# Substitutions in a minibinder against an archaeal methylthioadenosine phosphorylase

An isoleucine juts from a surface helix of S-methyl-5'-thioadenosine phosphorylase, an enzyme from Archaea, offering a greasy knob among charged and polar neighbors. It belongs to the site addressed here by a three-helix minibinder of 63 residues. Every complex described is a model, and every binding outcome is a prediction drawn from such models, not a measurement.

Target sequence: MNFNNKDIEIGIIGGSGADIDLQDVKDVKIYTPYGAPSDLIKIGKFGNKKVAFLERHGPKHILPPHSINYRANIWAMKELGVKRIFSPCAVGGLTPKTDKGVFVVVDQYIDRTYGRKQTFYDGGEVCHISQADPFCPEINDLFYKTGVDIGLNIIKGGTYICVNGPRFSTRAESRMFAQWGGDIIGMTVFPEVVLAAEMNMCYSSIATVTDLDCWASECPNCGIVMYGDKCSKCEGPIKPMVVSIEEVIETMNQNTDNLRKLIENVIPKIPSELGCQCSHRKDGAIF

Starting binder sequence: MKERLLAFLREFRAWFRREHGDRPHPSYRDVLEFMDEHGERFFGGEMEQARDILYYVAMRFLR

Structure prediction before any mutation:
Amino acid sequence: MNFNNKDIEIGIIGGSGADIDLQDVKDVKIYTPYGAPSDLIKIGKFGNKKVAFLERHGPKHILPPHSINYRANIWAMKELGVKRIFSPCAVGGLTPKTDKGVFVVVDQYIDRTYGRKQTFYDGGEVCHISQADPFCPEINDLFYKTGVDIGLNIIKGGTYICVNGPRFSTRAESRMFAQWGGDIIGMTVFPEVVLAAEMNMCYSSIATVTDLDCWASECPNCGIVMYGDKCSKCEGPIKPMVVSIEEVIETMNQNTDNLRKLIENVIPKIPSELGCQCSHRKDGAIF
Amino acid sequence: MKERLLAFLREFRAWFRREHGDRPHPSYRDVLEFMDEHGERFFGGEMEQARDILYYVAMRFLR
């Protein structure tokens, strides 16, 4: 397969719930110096745009977050000529505002992973890539504005706490992350974002909230409060949040439909040239 | 998709009790086994979307 056709501008690395209706799909196997990507990459059309799509977790969701070959995935996208990565992901909420069904245009992360390979520069050269502002501001703005236009409950900006997984957080950890100022919690944005930066690619992550993380408890008087011995507002009794299977399924199904609509509305709006600094992130960073 | 996922889970639980009755809790591997044999009649061409939702359900609720 000849993948040196460099008119593929957009790469989508899909997580749970991503489902984009591409036309004329061809499956491409790409070999990388870092091993195999998560799956075959689907190359197809959406309108007048060529799009590369990769299932982050591989076929039948066989790859847990800590086993994903993130370097191979990002390398493969770069080899196809991708300039812009969309990274949809399902997350838990760390604040009352980031409740189920809310979309967050991610603009910061805190890395709580361990053992993940986070650089392409393992010897000879070193890349001191800046991560002060890790996401593409122009793609983020487009996702936010489009989300508002199509009626989504969408928040501009939020801090993604990225844990290693595969286990869920303890209540103590969840409380700590919320107190740090985390807005959402997931397992996959890191190291995708820093690897994209090392390749001078735009990276935008759209997070879809499935439910609140276990920091959350119910107070009959005060609503959603931080877990503890008693309500932090009224000192009355509290209980864990209760979420049914039916509620989670409904939320995830709605999030999938809304995510598809959002991404499909954004793709035609991506201009051929962006004014962001993402294509220059490596300038002066290689030592 | 909700009604089909709930119907799937109902039949999956009955199947699990019959096929693996000595184990107390099913796993995602068990969901995949049942889905390989029966999933198409519930979900048709939407198998991947259903699988993604069922992964989260298994991870959160089936242990």

That isoleucine is the target's Ile249. Its helix also bears Ile245, Val248, Met252 and Asn253, and nearby loops present Lys60, His61, Phe168 and Asp211. The binder lays its third helix across this surface, with further contacts from the other two. Each variant is built on the running best, initially the starting design, and compared with it.

## Isoleucine in place of Leu9

With isoleucine in place of Leu9, in the binder's first helix, predicted affinity is about the same. Either side chain only grazes the target's Ile245 and Ile249. The binder's Ile53 loses its contact with Ile249, without evident cost. Exchanging similar hydrocarbons at the edge of the interface seems to matter little, and the starting design remains the running best.

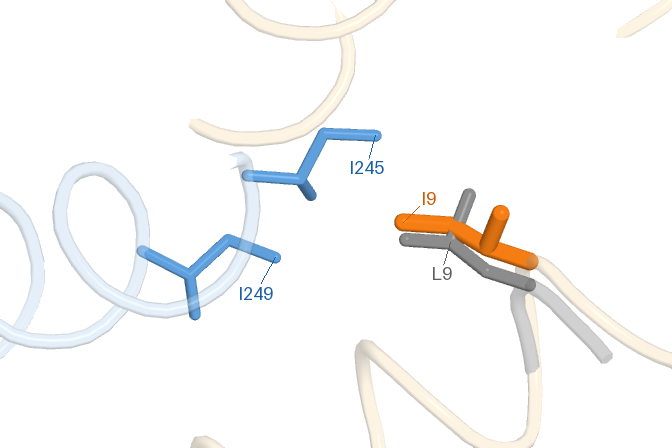
Isoleucine in place of Leu9 near the target's Ile245 and Ile249, with the old side chain gray, the new one orange and target residues blue. Dashes in these pictures mark polar contacts in a single prediction; the text follows the consensus of the predictions, so the two can differ.

## Lysine in place of Ile53

Lysine in place of Ile53, in the third helix, gives lower predicted affinity. The isoleucine nestles against the target's Ile249, Met252 and Asn253. The lysine variant cannot be placed reliably on the target, so its contacts are unknown. A charged amine is probably a poor match for this largely nonpolar patch, and Ile53 stays.

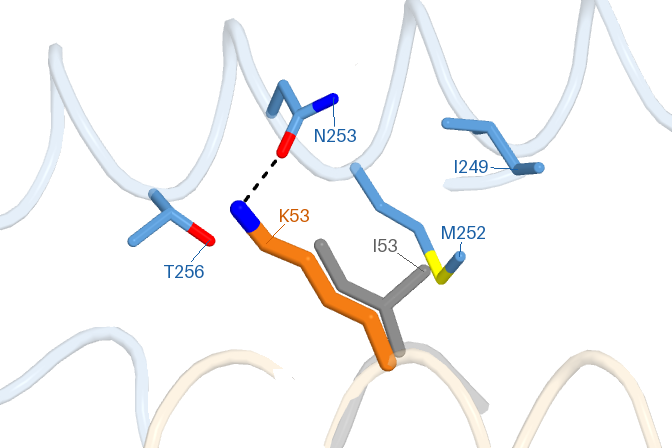
Lysine in place of Ile53, shown with the target's Ile249, Met252, Asn253 and Thr256.

## Arginine in place of Gln49

Predicted affinity is higher with arginine in place of Gln49, also in the third helix. Glutamine hydrogen-bonds to the target's Asn253 and rests against Thr256. Arginine preserves these interactions and adds a salt bridge to the target's Asp257. Its length and positive charge likely let it reach a new partner without giving up the old ones. This variant becomes the running best.

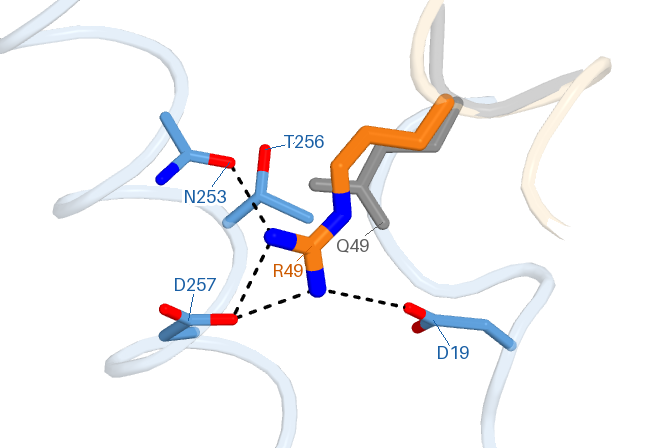
Arginine in place of Gln49, shown with the target's Asp19, Asn253, Thr256 and Asp257.

## Alanine in place of Ile53

Alanine in place of the binder's Ile53 makes predicted affinity much lower. Again the model yields no trustworthy arrangement of the complex. Alanine brings no charge, but its methyl group is presumably too small to cover the target's Ile249 and Met252. Taken with the lysine result, this suggests that the position needs both bulk and nonpolar character. Ile53 is retained.

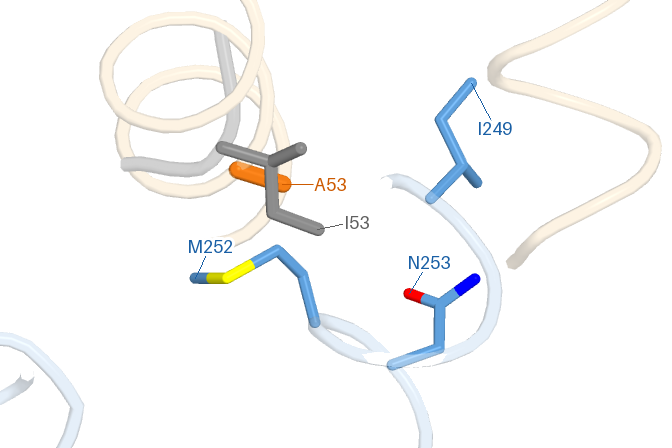
Alanine in place of Ile53, shown with the target's Ile249, Met252 and Asn253.

## Valine in place of Arg60

Putting valine in place of Arg60, near the end of the binder's third helix, lowers predicted affinity. Arginine lies against the target's Phe168 and forms a salt bridge with Asp211. Valine touches Asp211 and Val248, but cannot pair with the charge and no longer meets the ring. Elsewhere, the binder's Tyr28 and Asp36 lose their polar links to the target's Lys60, so the cost may extend beyond the substituted position. The running best is unchanged.

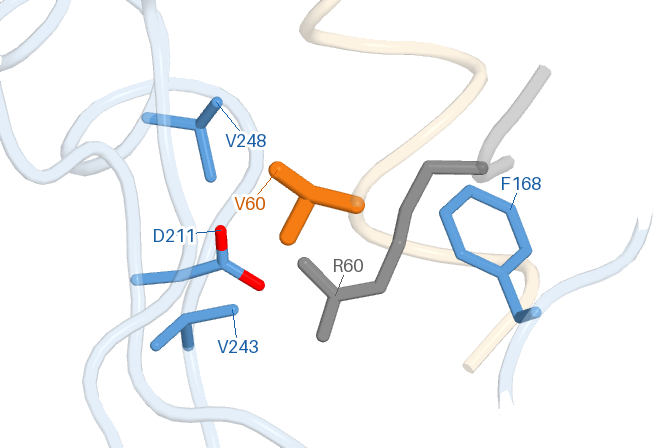
Valine in place of Arg60, shown with the target's Phe168, Asp211, Val243 and Val248.

## Tyrosine in place of Phe61

For tyrosine in place of the binder's Phe61, predicted affinity is lower. At the end of the third helix, phenylalanine covers the target's Val243, Ser244, Ile245 and Val248. Tyrosine holds on to only Ile245 and Val248, and the binder's Ile53 slips away from the target's Ile249 and Asn253. The added hydroxyl may be awkward to accommodate, shifting the ring and the helix behind it. Phe61 stays.

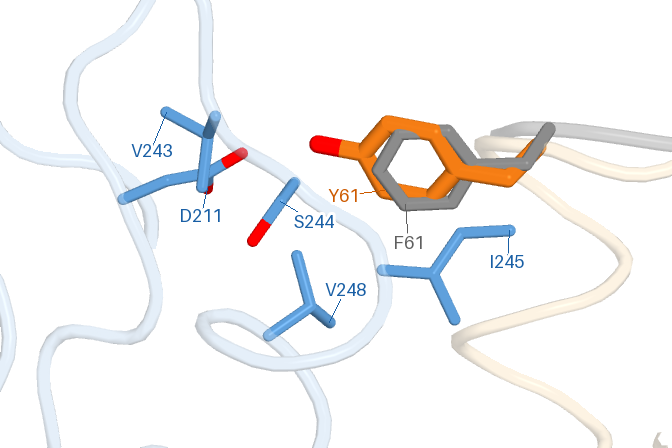
Tyrosine in place of Phe61, shown with the target's Asp211, Val243, Ser244, Ile245 and Val248.

## Methionine in place of Arg49

Methionine in place of the binder's Arg49 leads to lower predicted affinity. It still leans on the target's Thr256, but the hydrogen bond to Asn253 and the salt bridge to Asp257 disappear. Methionine is long and flexible like arginine, so the comparison suggests that the charged, hydrogen-bonding tip is what suits this polar stretch. Arg49 is kept.

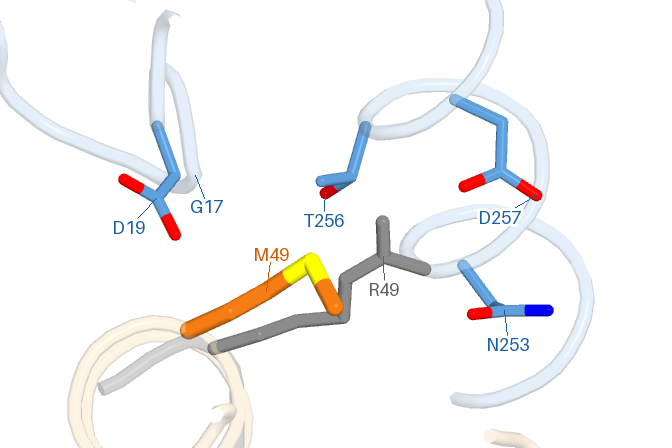
Methionine in place of Arg49, shown with the target's Gly17, Asp19, Asn253, Thr256 and Asp257.

## Tyrosine in place of Arg51

With tyrosine in place of Arg51, in the third helix, predicted affinity is higher. Both side chains lie against the target's Lys60, but tyrosine offers a flat, neutral surface where arginine brings a positive charge toward another. The binder's Asp52 also gains a hydrogen bond to the target's His61, while Ile53 loses touch with Asn253. A more compatible neighbor for the lysine may help this loop settle against the binder. The variant, carrying Arg49 and Tyr51, is the new running best.

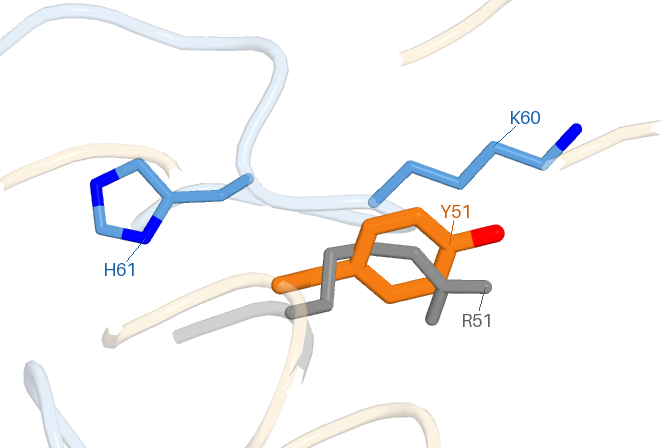
Tyrosine in place of Arg51, shown with the target's Lys60 and His61.

## Alanine in place of Arg60

Predicted affinity is much lower with alanine in place of the binder's Arg60. The salt bridge to the target's Asp211 and the contact with Phe168 give way to a touch on Val248. The binder's Tyr56 also loses its contact with Phe168 and its hydrogen bond to Asp211. Arginine therefore appears to support a small network that so short a side chain cannot sustain, and it stays.

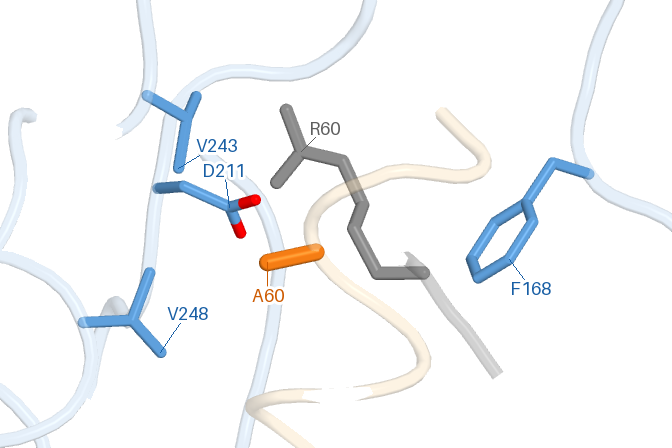
Alanine in place of Arg60, shown with the target's Phe168, Asp211, Val243 and Val248.

## Lysine in place of Phe61

Lysine in place of the binder's Phe61 sharply lowers predicted affinity. Where the ring spans the target's Ser244, Ile245 and Val248, lysine reaches only Ile245. A slender, charged chain is likely a poor cover for this hydrophobic surface. As with tyrosine, a more polar side chain comes with a smaller footprint, and phenylalanine is retained.

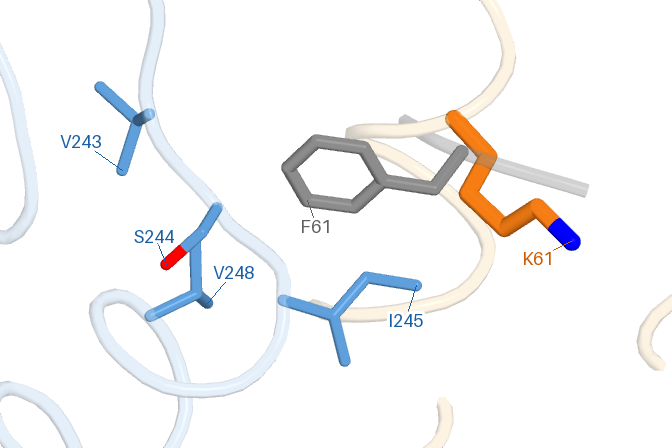
Lysine in place of Phe61, shown with the target's Val243, Ser244, Ile245 and Val248.

## Glutamate in place of Val57

When the third helix carries glutamate in place of Val57, predicted affinity is much lower. Valine sits against the target's Ile245 and Ile249. Glutamate meets Ile245 and Val248 instead, neither of which can compensate a carboxylate for the water it would shed. That burial probably accounts for part of the decline. The binder's Tyr56 also loses its hold on the target's Phe168 and Asp211. The running best keeps Val57.

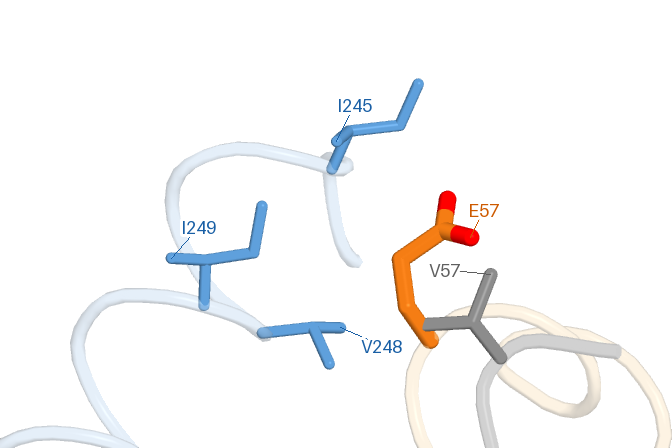
Glutamate in place of Val57, shown with the target's Ile245, Val248 and Ile249.

## Phenylalanine in place of Arg60

Phenylalanine in place of the binder's Arg60 yields lower predicted affinity. The new ring maintains contact with the target's Phe168, though the binder's Tyr56 no longer does, and the salt bridge to Asp211 is gone. Bulk may recover part of what alanine gives up. Valine, alanine and phenylalanine all lack the charge, however, which points to the pairing with Asp211 as a reason arginine is favored. Arg60 remains.

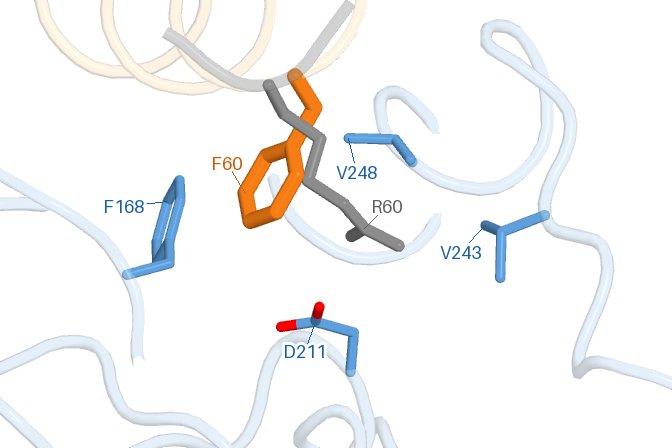
Phenylalanine in place of Arg60, shown with the target's Phe168, Asp211, Val243 and Val248.

## Lysine in place of Tyr51

With lysine in place of the binder's Tyr51, predicted affinity is much lower. Tyrosine rests against the target's Lys60, whereas the new lysine finds no lasting partner. The hydrogen bonds from the binder's Tyr28 to the Lys60 backbone and from its Asp52 to the target's His61 vanish too. Both arginine and lysine trail tyrosine here, consistent with a neutral ring suiting this loop better than a positive charge. Tyr51 stays.

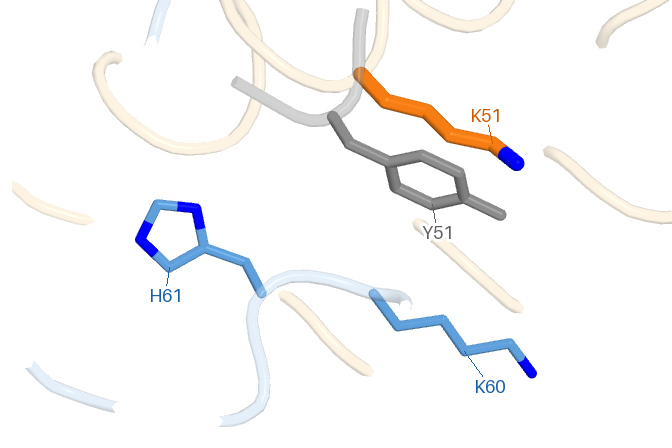
Lysine in place of Tyr51, shown with the target's Lys60 and His61.

## Valine in place of Lys2

Valine in place of Lys2, at the start of the first helix, gives higher predicted affinity. In the running best, lysine touches the target's Ile249 and Glu246, forming a salt bridge with the latter. Valine gives up the bridge and sits against Ile249, Glu250 and Asn253, while the binder's Ile53 regains contact with Asn253. An exposed salt bridge often contributes little because water competes for the charges, so a compact fit may be worth more here. Val2 is carried forward in the new running best.

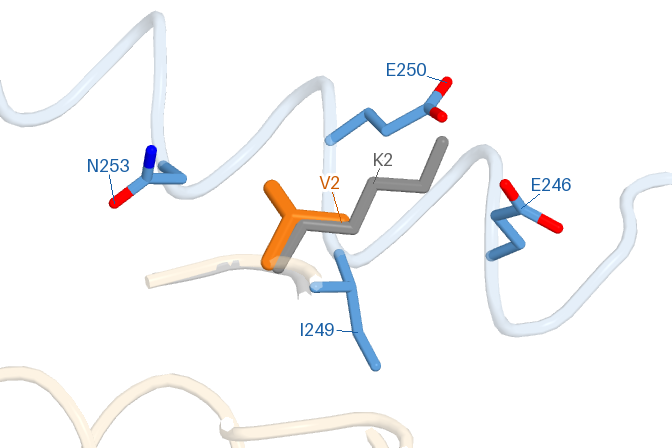
Valine in place of Lys2, shown with the target's Glu246, Ile249, Glu250 and Asn253.

## Threonine in place of Asp52

Predicted affinity is essentially unchanged with threonine in place of Asp52, in the third helix. Aspartate touches the target's Ser16 and hydrogen-bonds to His61 and the Gly17 backbone, but sits near the like-charged Glu55. Threonine simply rests against Ser16 and Gly17, and the binder's Arg49 loses a salt bridge it makes with the target's Asp19. Relief from repulsion may offset the lost polar interactions. The running best keeps Asp52.

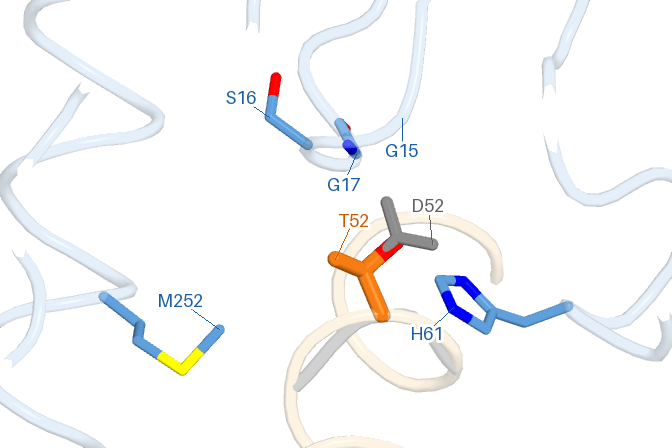
Threonine in place of Asp52, shown with the target's Gly15, Ser16, Gly17, His61 and Met252.

## The final design

The best design overall has valine in place of Lys2, arginine in place of Gln49 and tyrosine in place of Arg51. Its predicted affinity is much higher than that of the starting design, and its interface is modeled with confidence.

Final binder sequence: MVERLLAFLREFRAWFRREHGDRPHPSYRDVLEFMDEHGERFFGGEMERAYDILYYVAMRFLR

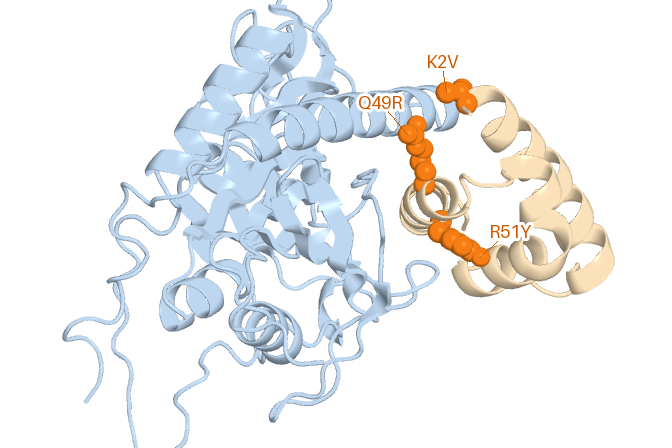
The whole final complex, with the target pale blue, the binder pale orange and the side chains that differ from the start as orange spheres.

## What this target wants from a binder

The predictions favor a hydrophobic strip along the binder's third helix, with Ile53, Val57 and Phe61 covering the target's Ile245, Val248, Ile249 and Met252. They disfavor charge at any of these binder positions, a tiny side chain at 53 and a hydroxyl on the ring at 61.

Around that strip, they favor arginine at binder position 49, reaching the target's Asn253, Asp257 and Asp19, and at binder position 60, meeting Asp211 and Phe168. Nonpolar replacements fare worse at both. The binder's Tyr56 also engages Asp211 and Phe168, though no variant tests it directly.

Beside the target's Lys60, the predictions favor a neutral aromatic ring at binder position 51 and argue against positive charge. At binder position 2 they prefer compact valine to lysine, while positions 9 and 52 tolerate the substitutions tried.